The starting design is an antibody Fv that sits mainly against the last helix and short tail of its target, an ArsR family transcriptional regulator from Eubacteriales. Every structure and binding effect described here is a computational prediction, not a measurement.

Target: MNNLLLDTNTTQKVRKYIPKKEVLSGLADFFSIFSDATRMKIISALTITEMCVTDISEILGINQTTVSHQLKIMRQAGVVGFRREGKILFYFVTSPIVENVMLNGVVYLGY

Starting design: VH: QVQLVQSGAEVKKPGASVKVSCKASGYTSTVYIMNWVRQAPGQGLEWMGLIFSNGAGTNYAQKLQGRVTMTTDTSTSTAYMELRSLRSDDTAVYYCARLELNPLDLYWGQGTLVTVSS VL: DIQMTQSPSSLSASVGDRVTITCKASQNVNKKLGWYQQKPGKAPKRLIYSASSLQSGVPSRFSGSGSGTEFTLTISNLQPEDFATYYCQQLASFPHTFGQGTKLEIK

Backbone model:
């Protein structure tokens, strides 16, 4: 007795092609970076040019503690990196994929 | 503020290709979406496709798939649209339209007339 | 493809009039709709994005409304510079189709 609306063949395809838990968790963690307006504001600035915390803070009007905290979250996720020049850290977006995610969002929203 | 200058008018024979350029000047961001839109004489607007500023994301209208290529050259602030295997019904004014995200607005080139005639 | 049908195809009006142009989508496009103005020999100009959001620098006599499948561009207190062709465009799915246009002529 089959109570599914889907036939057996389709049910098996769905079960077979759902990504593994590890992949789903990695995707969820990655996309969570883009779910915060403050992080999106910082990412937008960093896609234009690399910047230190002080410059990000002054240009965006976000206090330095908040900027540092958000950069730490994004760095731990691999979305931003930094290079050291003396005592100053210059942050940058690590991959053009990050920009593509943002721009696909813009397309989806229909702007 | 942002100004887009397109390449000049072209006359082509059926079967040829055309490549239209769209160069940005003035104050511009490096993150934008470039649209291409065409308009046949006396007709309405037809969306052709778009490309992301980094050159990595493209979406083309299905009817043009296989004949159109859009590219960007970041070093020269220039976007390109190439249309191959031209037909007489490809005769149109071709526009680039650049979406800036701040201010959120769409900036247009002056248009490039491409005439395809035997 | 989502078809966009504008009404009317053409329209005559006098300076000072209030006119309404409608746009109907063959499928739900939510609020992902733009309105454009084009004068002869010129590139189009976007007036409205997201169905009702006015572009910077566009006079407040222009307004947009609607959601889903039916949308309206309203022009109040028509000025001489408003006589042009108007297009809607859906941005909900590729290809981002335009309506066929509405030509607004001086009476």
């Amino acid at each position: 007795m089959n109570n599914l609306l889907l036939d057996t063949n389709t049910t098996q395809k769905v079960r077979k092609y759902i990504p593994k838990k590890e992949v789903l968790s990695g995707l969820a963690d990655f996309f969570s970076i883009f779910s915060d307006a403050t992080r999106m504001k910082i990412i937008s600035a960093l896609t234009i040019t690399e910047m230190c915390v002080t410059d990000i803070s002054e240009i965006l009007g976000i206090n330095q503690t908040t900027v540092s905290h958000q950069l730490k979250i994004m760095r731990q996720a691999g979305v931003v990196g930094f290079r050291r020049e003396g005592k100053i850290l210059f942050y940058f977006v690590t991959s053009p994929i990050v920009e593509n995610v943002m721009l696909n969002g813009v397309v989806y929203l229909g702007y | 503020q942002v100004q887009l200058v397109q390449s000049g008018a072209e006359v082509k024979k059926p079967g040829a290709s055309v490549k239209v350029s769209c160069k940005a000047s003035g104050y511009t961001s490096t993150v934008y979406i470039m649209n291409w839109v065409r308009q046949a004489p006396g007709q309405g607007l037809e969306w052709m496709g778009l490309i992301f500023s980094n050159g990595a994301g493209t979406n083309y209208a299905q009817k043009l798939q296989g004949r159109v290529t859009m590219t960007t050259d970041t070093s020269t602030s220039t976007a390109y649209m190439e249309l191959r295997s031209l037909r007489s019904d490809d005769t149109a004014v071709y526009y680039c339209a650049r979406l800036e995200l701040n201010p959120l607005d769409l900036y247009w080139g002056q248009g490039t007339l491409v005439t395809v005639s035997s | 493809d989502i078809q966009m049908t504008q009404s009317p195809s053409s329209l005559s009006a006098s300076v000072g009039d209030r006119v309404t142009i409608t746009c109907k989508a063959s499928q739900n496009v939510n609020k992902k709709l733009g309105w454009y103005q084009q004068k002869p020999g010129k590139a189009p100009k976007r007036l409205i994005y997201s169905a009702s959001s006015l572009q910077s620098g566009v006079p407040s006599r222009f307004s947009g409304s609607g959601s889903g499948t039916e949308f309206t561009l309203t022009i109040s207190n028509l000025q001489p510079e408003d006589f042009a062709t108007y297009y809607c465009q859906q941005l909900a799915s590729f290809p981002h189709t335009f309506g066929q246009g509405t030509k607004l002529e001086i009476k």

H: and L: mark the antibody's heavy and light chains, each numbered sequentially, and target residues carry no prefix. On the helix, H:V31, H:I33 and H:F52 surround L103, while H:L101 meets V106 and L:F94 meets V107. H:S53 and H:N54 hydrogen-bond to E99 and N100, respectively. Toward the tail, L:K32 bonds to the backbone of Y108, L:L91 lies against G110, and H:L99, H:L104 and L:Y49 gather around Y111. Each mutant is compared with the baseline, the best design so far.

The first mutant changes V to D at position H:31 and F to W at H:52, and its predicted binding is far weaker than the baseline's. No reliable pose emerges. Aspartate would bring a negative charge beside E99 and the hydrophobic L103, and tryptophan may crowd the helix, so either could be responsible.

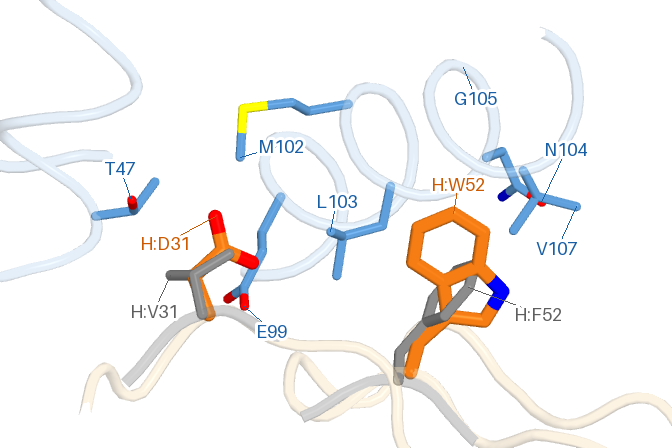
H:V31D and H:F52W, laid onto the earlier pose near T47, E99, L103 and V107, with old side chains gray, new ones orange and target residues blue. These views use one predicted model apiece and draw its polar contacts as dashes; the description keeps to bonds found in a majority of the models.

With F to Y at H:52 and H to F at L:96, the mutant should bind about as well as the baseline. H:Y52 keeps the ring against L103 and V107 and adds a hydrogen bond to N104, but loses N100. Either residue at L:96 only grazes V107. The starting design stays.

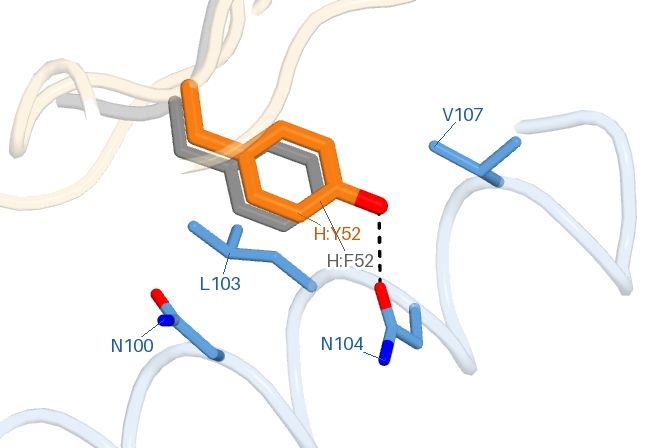
H:F52Y with target residues N100, L103, N104 and V107.

Pairing F to Y at H:52 with A to V at H:56 roughly preserves predicted binding. Here the tyrosine keeps all the phenylalanine's contacts and bonds to both the side chain and backbone of N104, while H:56 remains at the fringe of N100. The new bonds may only repay the cost of taking polar groups out of water. Neither mutation is kept.

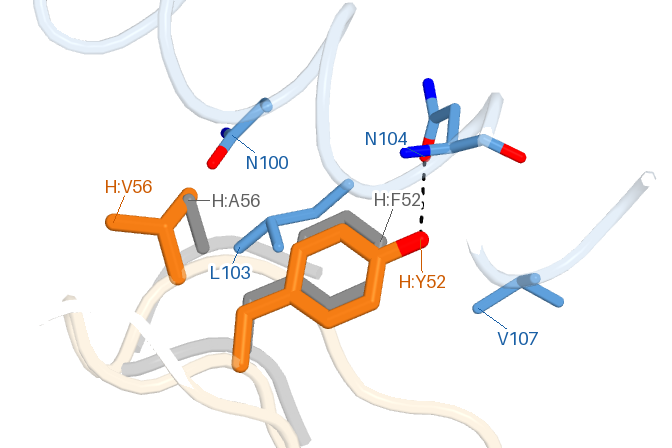
H:F52Y and H:A56V near N100, L103, N104 and V107.

For F to T at H:52, L to I at H:104 and Y to G at L:49, computed binding is on par with the baseline's. The small threonine reaches only L103. H:I104 still meets Y111, but L:G49 does not. H:V31 and H:I33 give up L103, while H:N54 picks it up and H:I33 and H:L50 reach V107. This repacking may offset the lost rings, and the baseline stands.

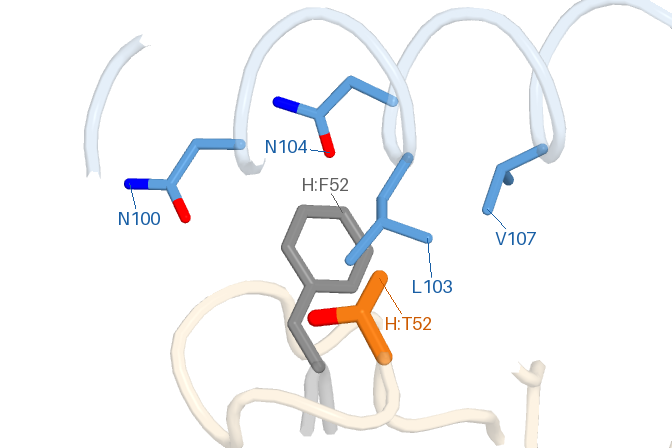
H:F52T with N100, L103, N104 and V107.

A mutant with F to Y at H:52, L to K at L:91 and H to F at L:96 should bind more tightly than the baseline. H:Y52 again bonds to N104, and L:F96 rests against V107. L:K91 keeps the leucine's contact with G110 and adds a hydrogen bond to the Y111 backbone. The other two mutations were neutral as a pair, so the lysine makes the difference in this setting, probably because its amine suits the exposed oxygens at the chain's end. All three carry forward.

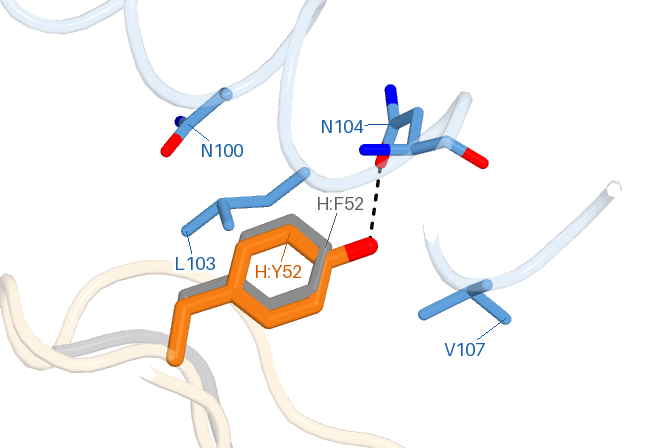
H:F52Y beside N100, L103, N104 and V107.

Introduced alone, N to S at H:54 loosens predicted binding. Serine still hydrogen-bonds to N100, but the pose shifts: H:S53 loses its bond to E99, H:L99 leaves Y111 and H:L101 leaves V106. The shorter side chain may keep its bond at the expense of the fit elsewhere. It is set aside.

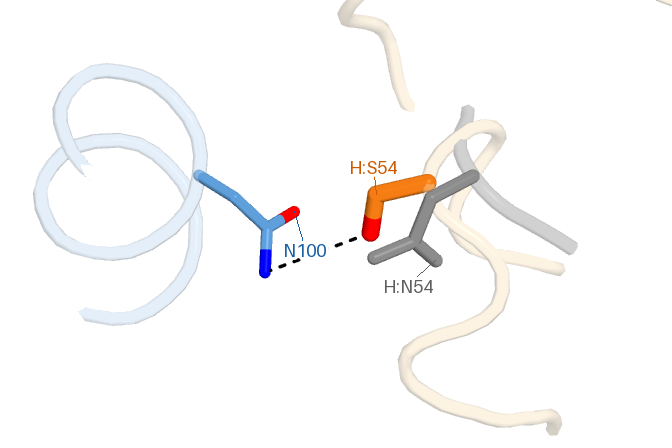
H:N54S and N100, with the old binder laid onto the new pose.

With T to I at H:28 and D to F at H:105, predicted binding is stronger than the baseline's. Threonine had no stable partner, whereas H:I28 reaches I48, extending the hydrophobic contact along another helix. H:105 makes no lasting contact before or after, but could influence the shape of CDR-H3. H:L101 moves from V106 to M102, H:P103 and L:K91 settle against Y111 as H:L104 leaves it, and the H:S53 bond to E99 disappears. The credit cannot be divided, and both mutations join the baseline.

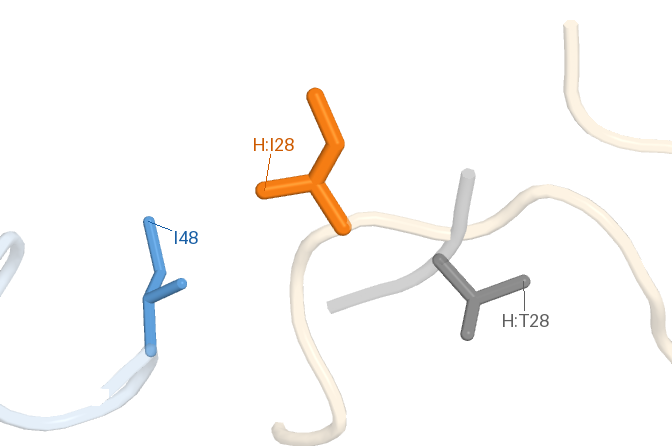
H:T28I and I48, with the old binder laid onto the new pose.

The mutant carrying Y to V at H:52, L to I at H:101 and K to R at L:91 should bind far less tightly. Valine retains L103 but loses V107 and the bond to N104. H:I101 trades M102 for L103 and V106, H:L50 reaches V107, and L:R91 reproduces the lysine's contacts. Losing the ring is a plausible cost, yet threonine at H:52 was tolerated in another combination, so small size alone is not a sufficient explanation. The baseline is unchanged.

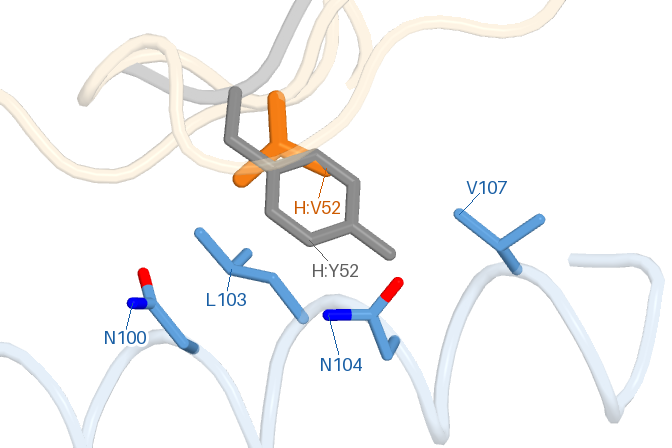
H:Y52V with N100, L103, N104 and V107.

Changing F to Y at L:94 leaves modelled binding about the same. The ring now only skims V107, which offers no partner for a hydroxyl, and H:I33 loses V106. These losses appear to matter little, and phenylalanine stays.

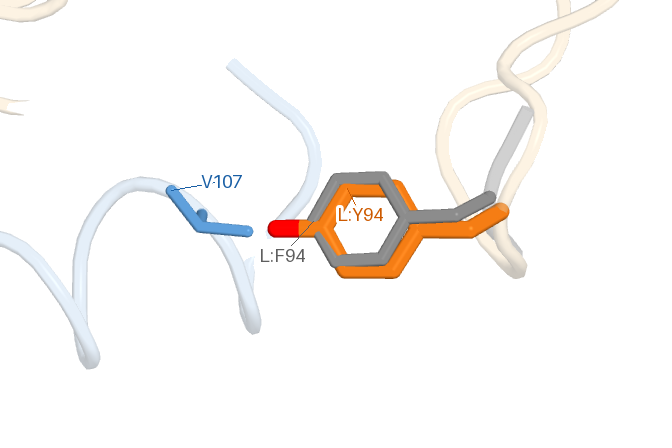
L:F94Y next to V107.

For L to F at H:99, K to Y at L:32 and F to L at L:96, predicted binding is far weaker than the baseline's. The mutant has no dependable pose. Previously, H:L99 lay against Y111, L:K32 bonded to the Y108 backbone and L:F96 brushed V107. Larger rings on both sides of the tail might disrupt its fit, but no single cause can be assigned, and all three are dropped.

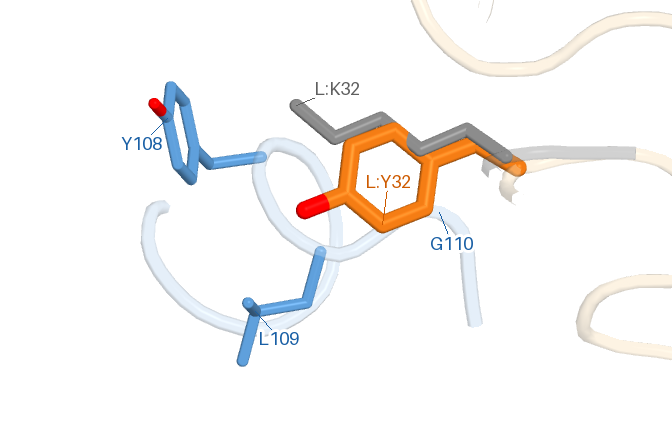
L:K32Y with Y108, L109 and G110.

The mutant with S to Q at L:50 should bind more tightly than the baseline. Serine scarcely reaches Y111, while the longer glutamine lies against it and hydrogen-bonds to the backbone of L109. As at L:91, a long polar side chain seems well suited to backbone groups left free beyond the helix. This single mutation is carried forward.

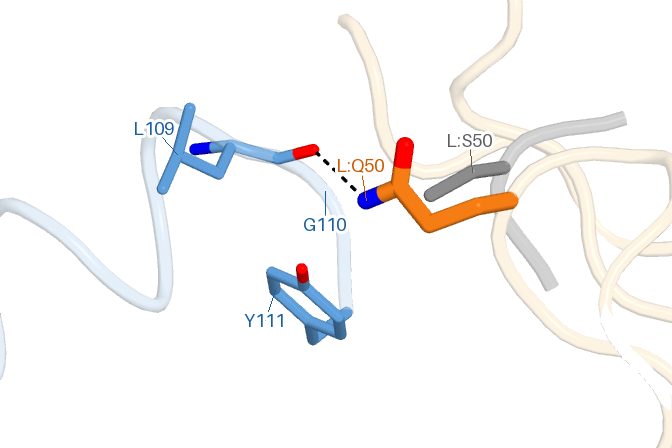
L:S50Q with L109, G110 and Y111.

Combining K to Y at L:32 with Q to S at L:50 loosens predicted binding. Tyrosine still covers L109 and G110 but lacks the lysine's bond to the Y108 backbone. Serine gives up the L109 bond and most of the contact with Y111. Undoing the glutamine could explain the decline by itself, so the tyrosine's cost is uncertain. The baseline keeps L:K32 and L:Q50.

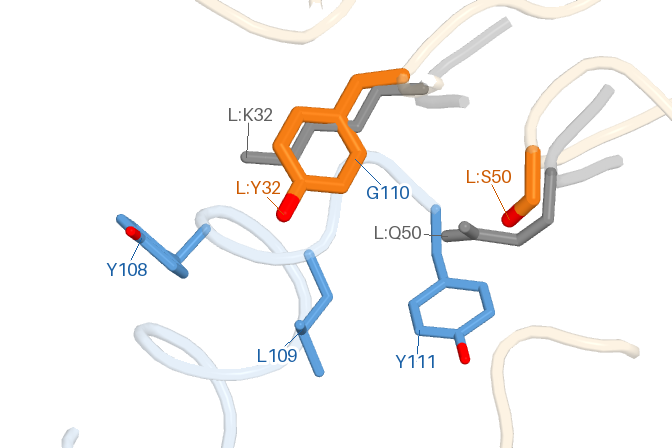
L:K32Y and L:Q50S along Y108, L109, G110 and Y111.

With N to S at H:54 and T to P at H:58, computed binding is stronger than the baseline's. Serine maintains the bond to N100, H:58 has no steady contact in either form, and H:Y52 regains its bond to the N104 backbone. The same serine was unfavorable alone in an earlier baseline. Proline may stiffen CDR-H2 in a shape that suits it, or the intervening mutations may have changed its setting; the contacts do not settle this. Both are kept.

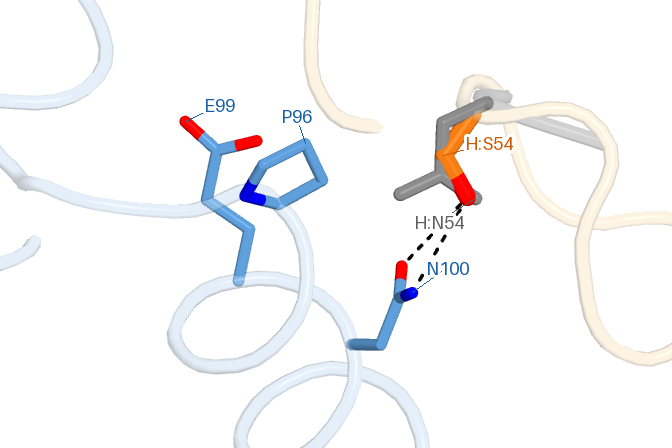
H:N54S near P96, E99 and N100.

A mutant with I to W at H:33 and L to T at H:101 should bind far less tightly. It cannot be placed on the target with confidence. In the baseline, H:I33 contacts L103 and V106, and H:L101 contacts M102 and L103. Tryptophan may be too bulky for this hydrophobic patch, and threonine too short and polar to cover it. Neither is retained.

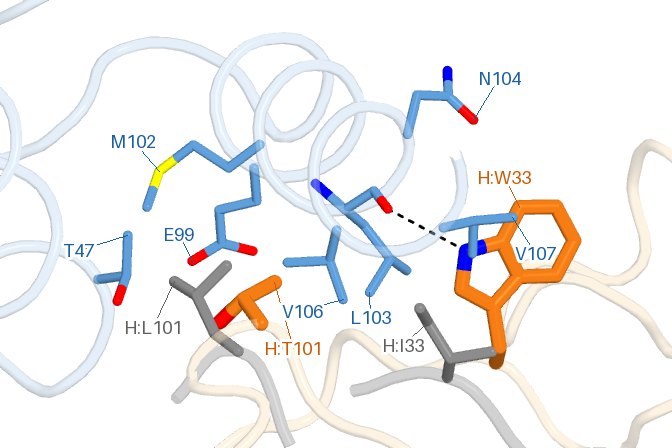
H:I33W and H:L101T with surrounding target residues, including M102, L103, V106 and V107.

Together, I to L at H:28 and L to R at H:99 loosen predicted binding. Leucine makes only slight contact with I48, and H:I33 loses V106. H:R99 stays against Y111 and adds a bond to its backbone, while L:K91 also comes to lie against Y111. Poorer hydrophobic packing, or a second positive charge near that lysine, may outweigh the added bond. The baseline holds.

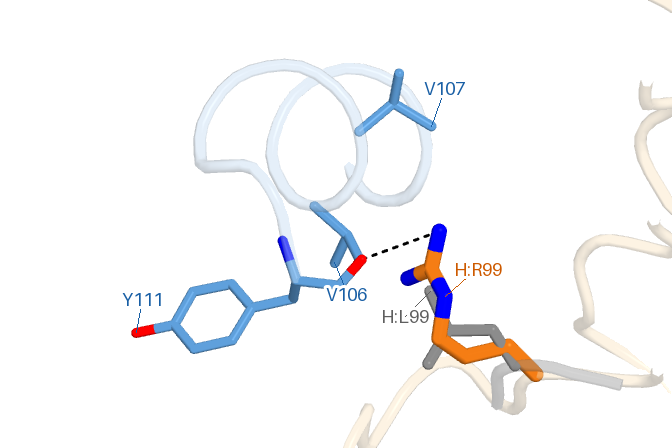
H:L99R with V106, V107 and Y111.

For I to F at H:33 and L to N at H:101, predicted binding is far weaker than the baseline's. Phenylalanine keeps V106 but swaps L103 for V107, asparagine lets go of M102 and L103, and H:Y52 loses its bond to the N104 backbone. Once more an aromatic at H:33 with a polar H:101 fares badly, probably by disturbing the packing around L103, though their effects are not separated. Both are discarded.

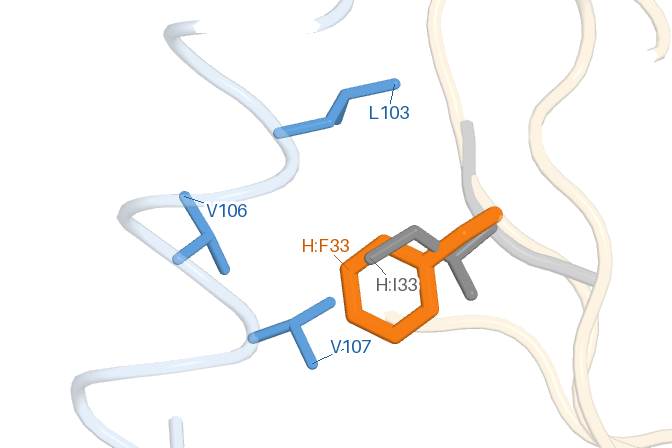
H:I33F with L103, V106 and V107.

The best design overall carries H:T28I, H:F52Y, H:N54S, H:T58P, H:D105F, L:S50Q, L:L91K and L:H96F. It has a confidently modelled interface and is predicted to bind far more tightly than the starting design.

Final design: VH: QVQLVQSGAEVKKPGASVKVSCKASGYISTVYIMNWVRQAPGQGLEWMGLIYSSGAGPNYAQKLQGRVTMTTDTSTSTAYMELRSLRSDDTAVYYCARLELNPLFLYWGQGTLVTVSS VL: DIQMTQSPSSLSASVGDRVTITCKASQNVNKKLGWYQQKPGKAPKRLIYQASSLQSGVPSRFSGSGSGTEFTLTISNLQPEDFATYYCQQKASFPFTFGQGTKLEIK

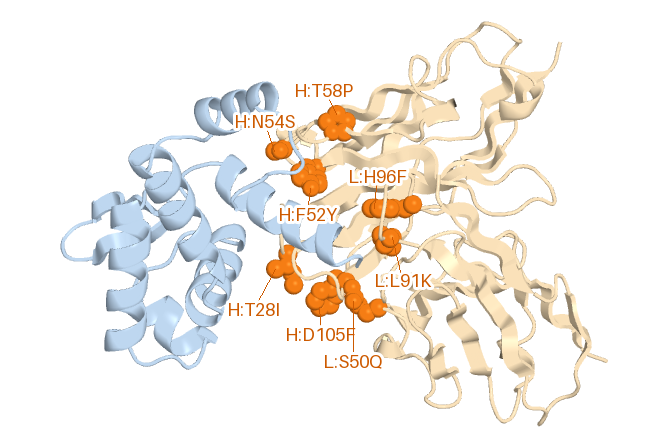
The final complex, with the target pale blue, the binder pale orange and side chains that differ from the start shown as orange spheres.

Along the last helix, the predictions favor close hydrophobic packing: aliphatic H:V31, H:I33 and H:L101 around M102, L103 and V106, and rings at L:94 and L:96 beside V107. Nearby, H:I28 extends the interface to I48. Tyrosine at H:52 suits the boundary between the hydrophobic patch and N104, though it shows no gain of its own. A small polar residue at H:54 serves N100, with serine favored only in the later design alongside H:P58.

At the tail, the predictions favor long hydrogen-bond donors that reach the backbone: L:K32 for Y108, L:Q50 for L109 and L:K91 for Y111. The last two have the clearest individual support. H:L99, H:P103 and L:Y49 supply nonpolar surface around Y111.

The predictions disfavor aromatic bulk at H:33 combined with a polar H:101, aspartate at H:31 combined with tryptophan at H:52, and giving up the bonds to the tail's backbone. They also caution against trading hydrophobic fit for an extra hydrogen bond.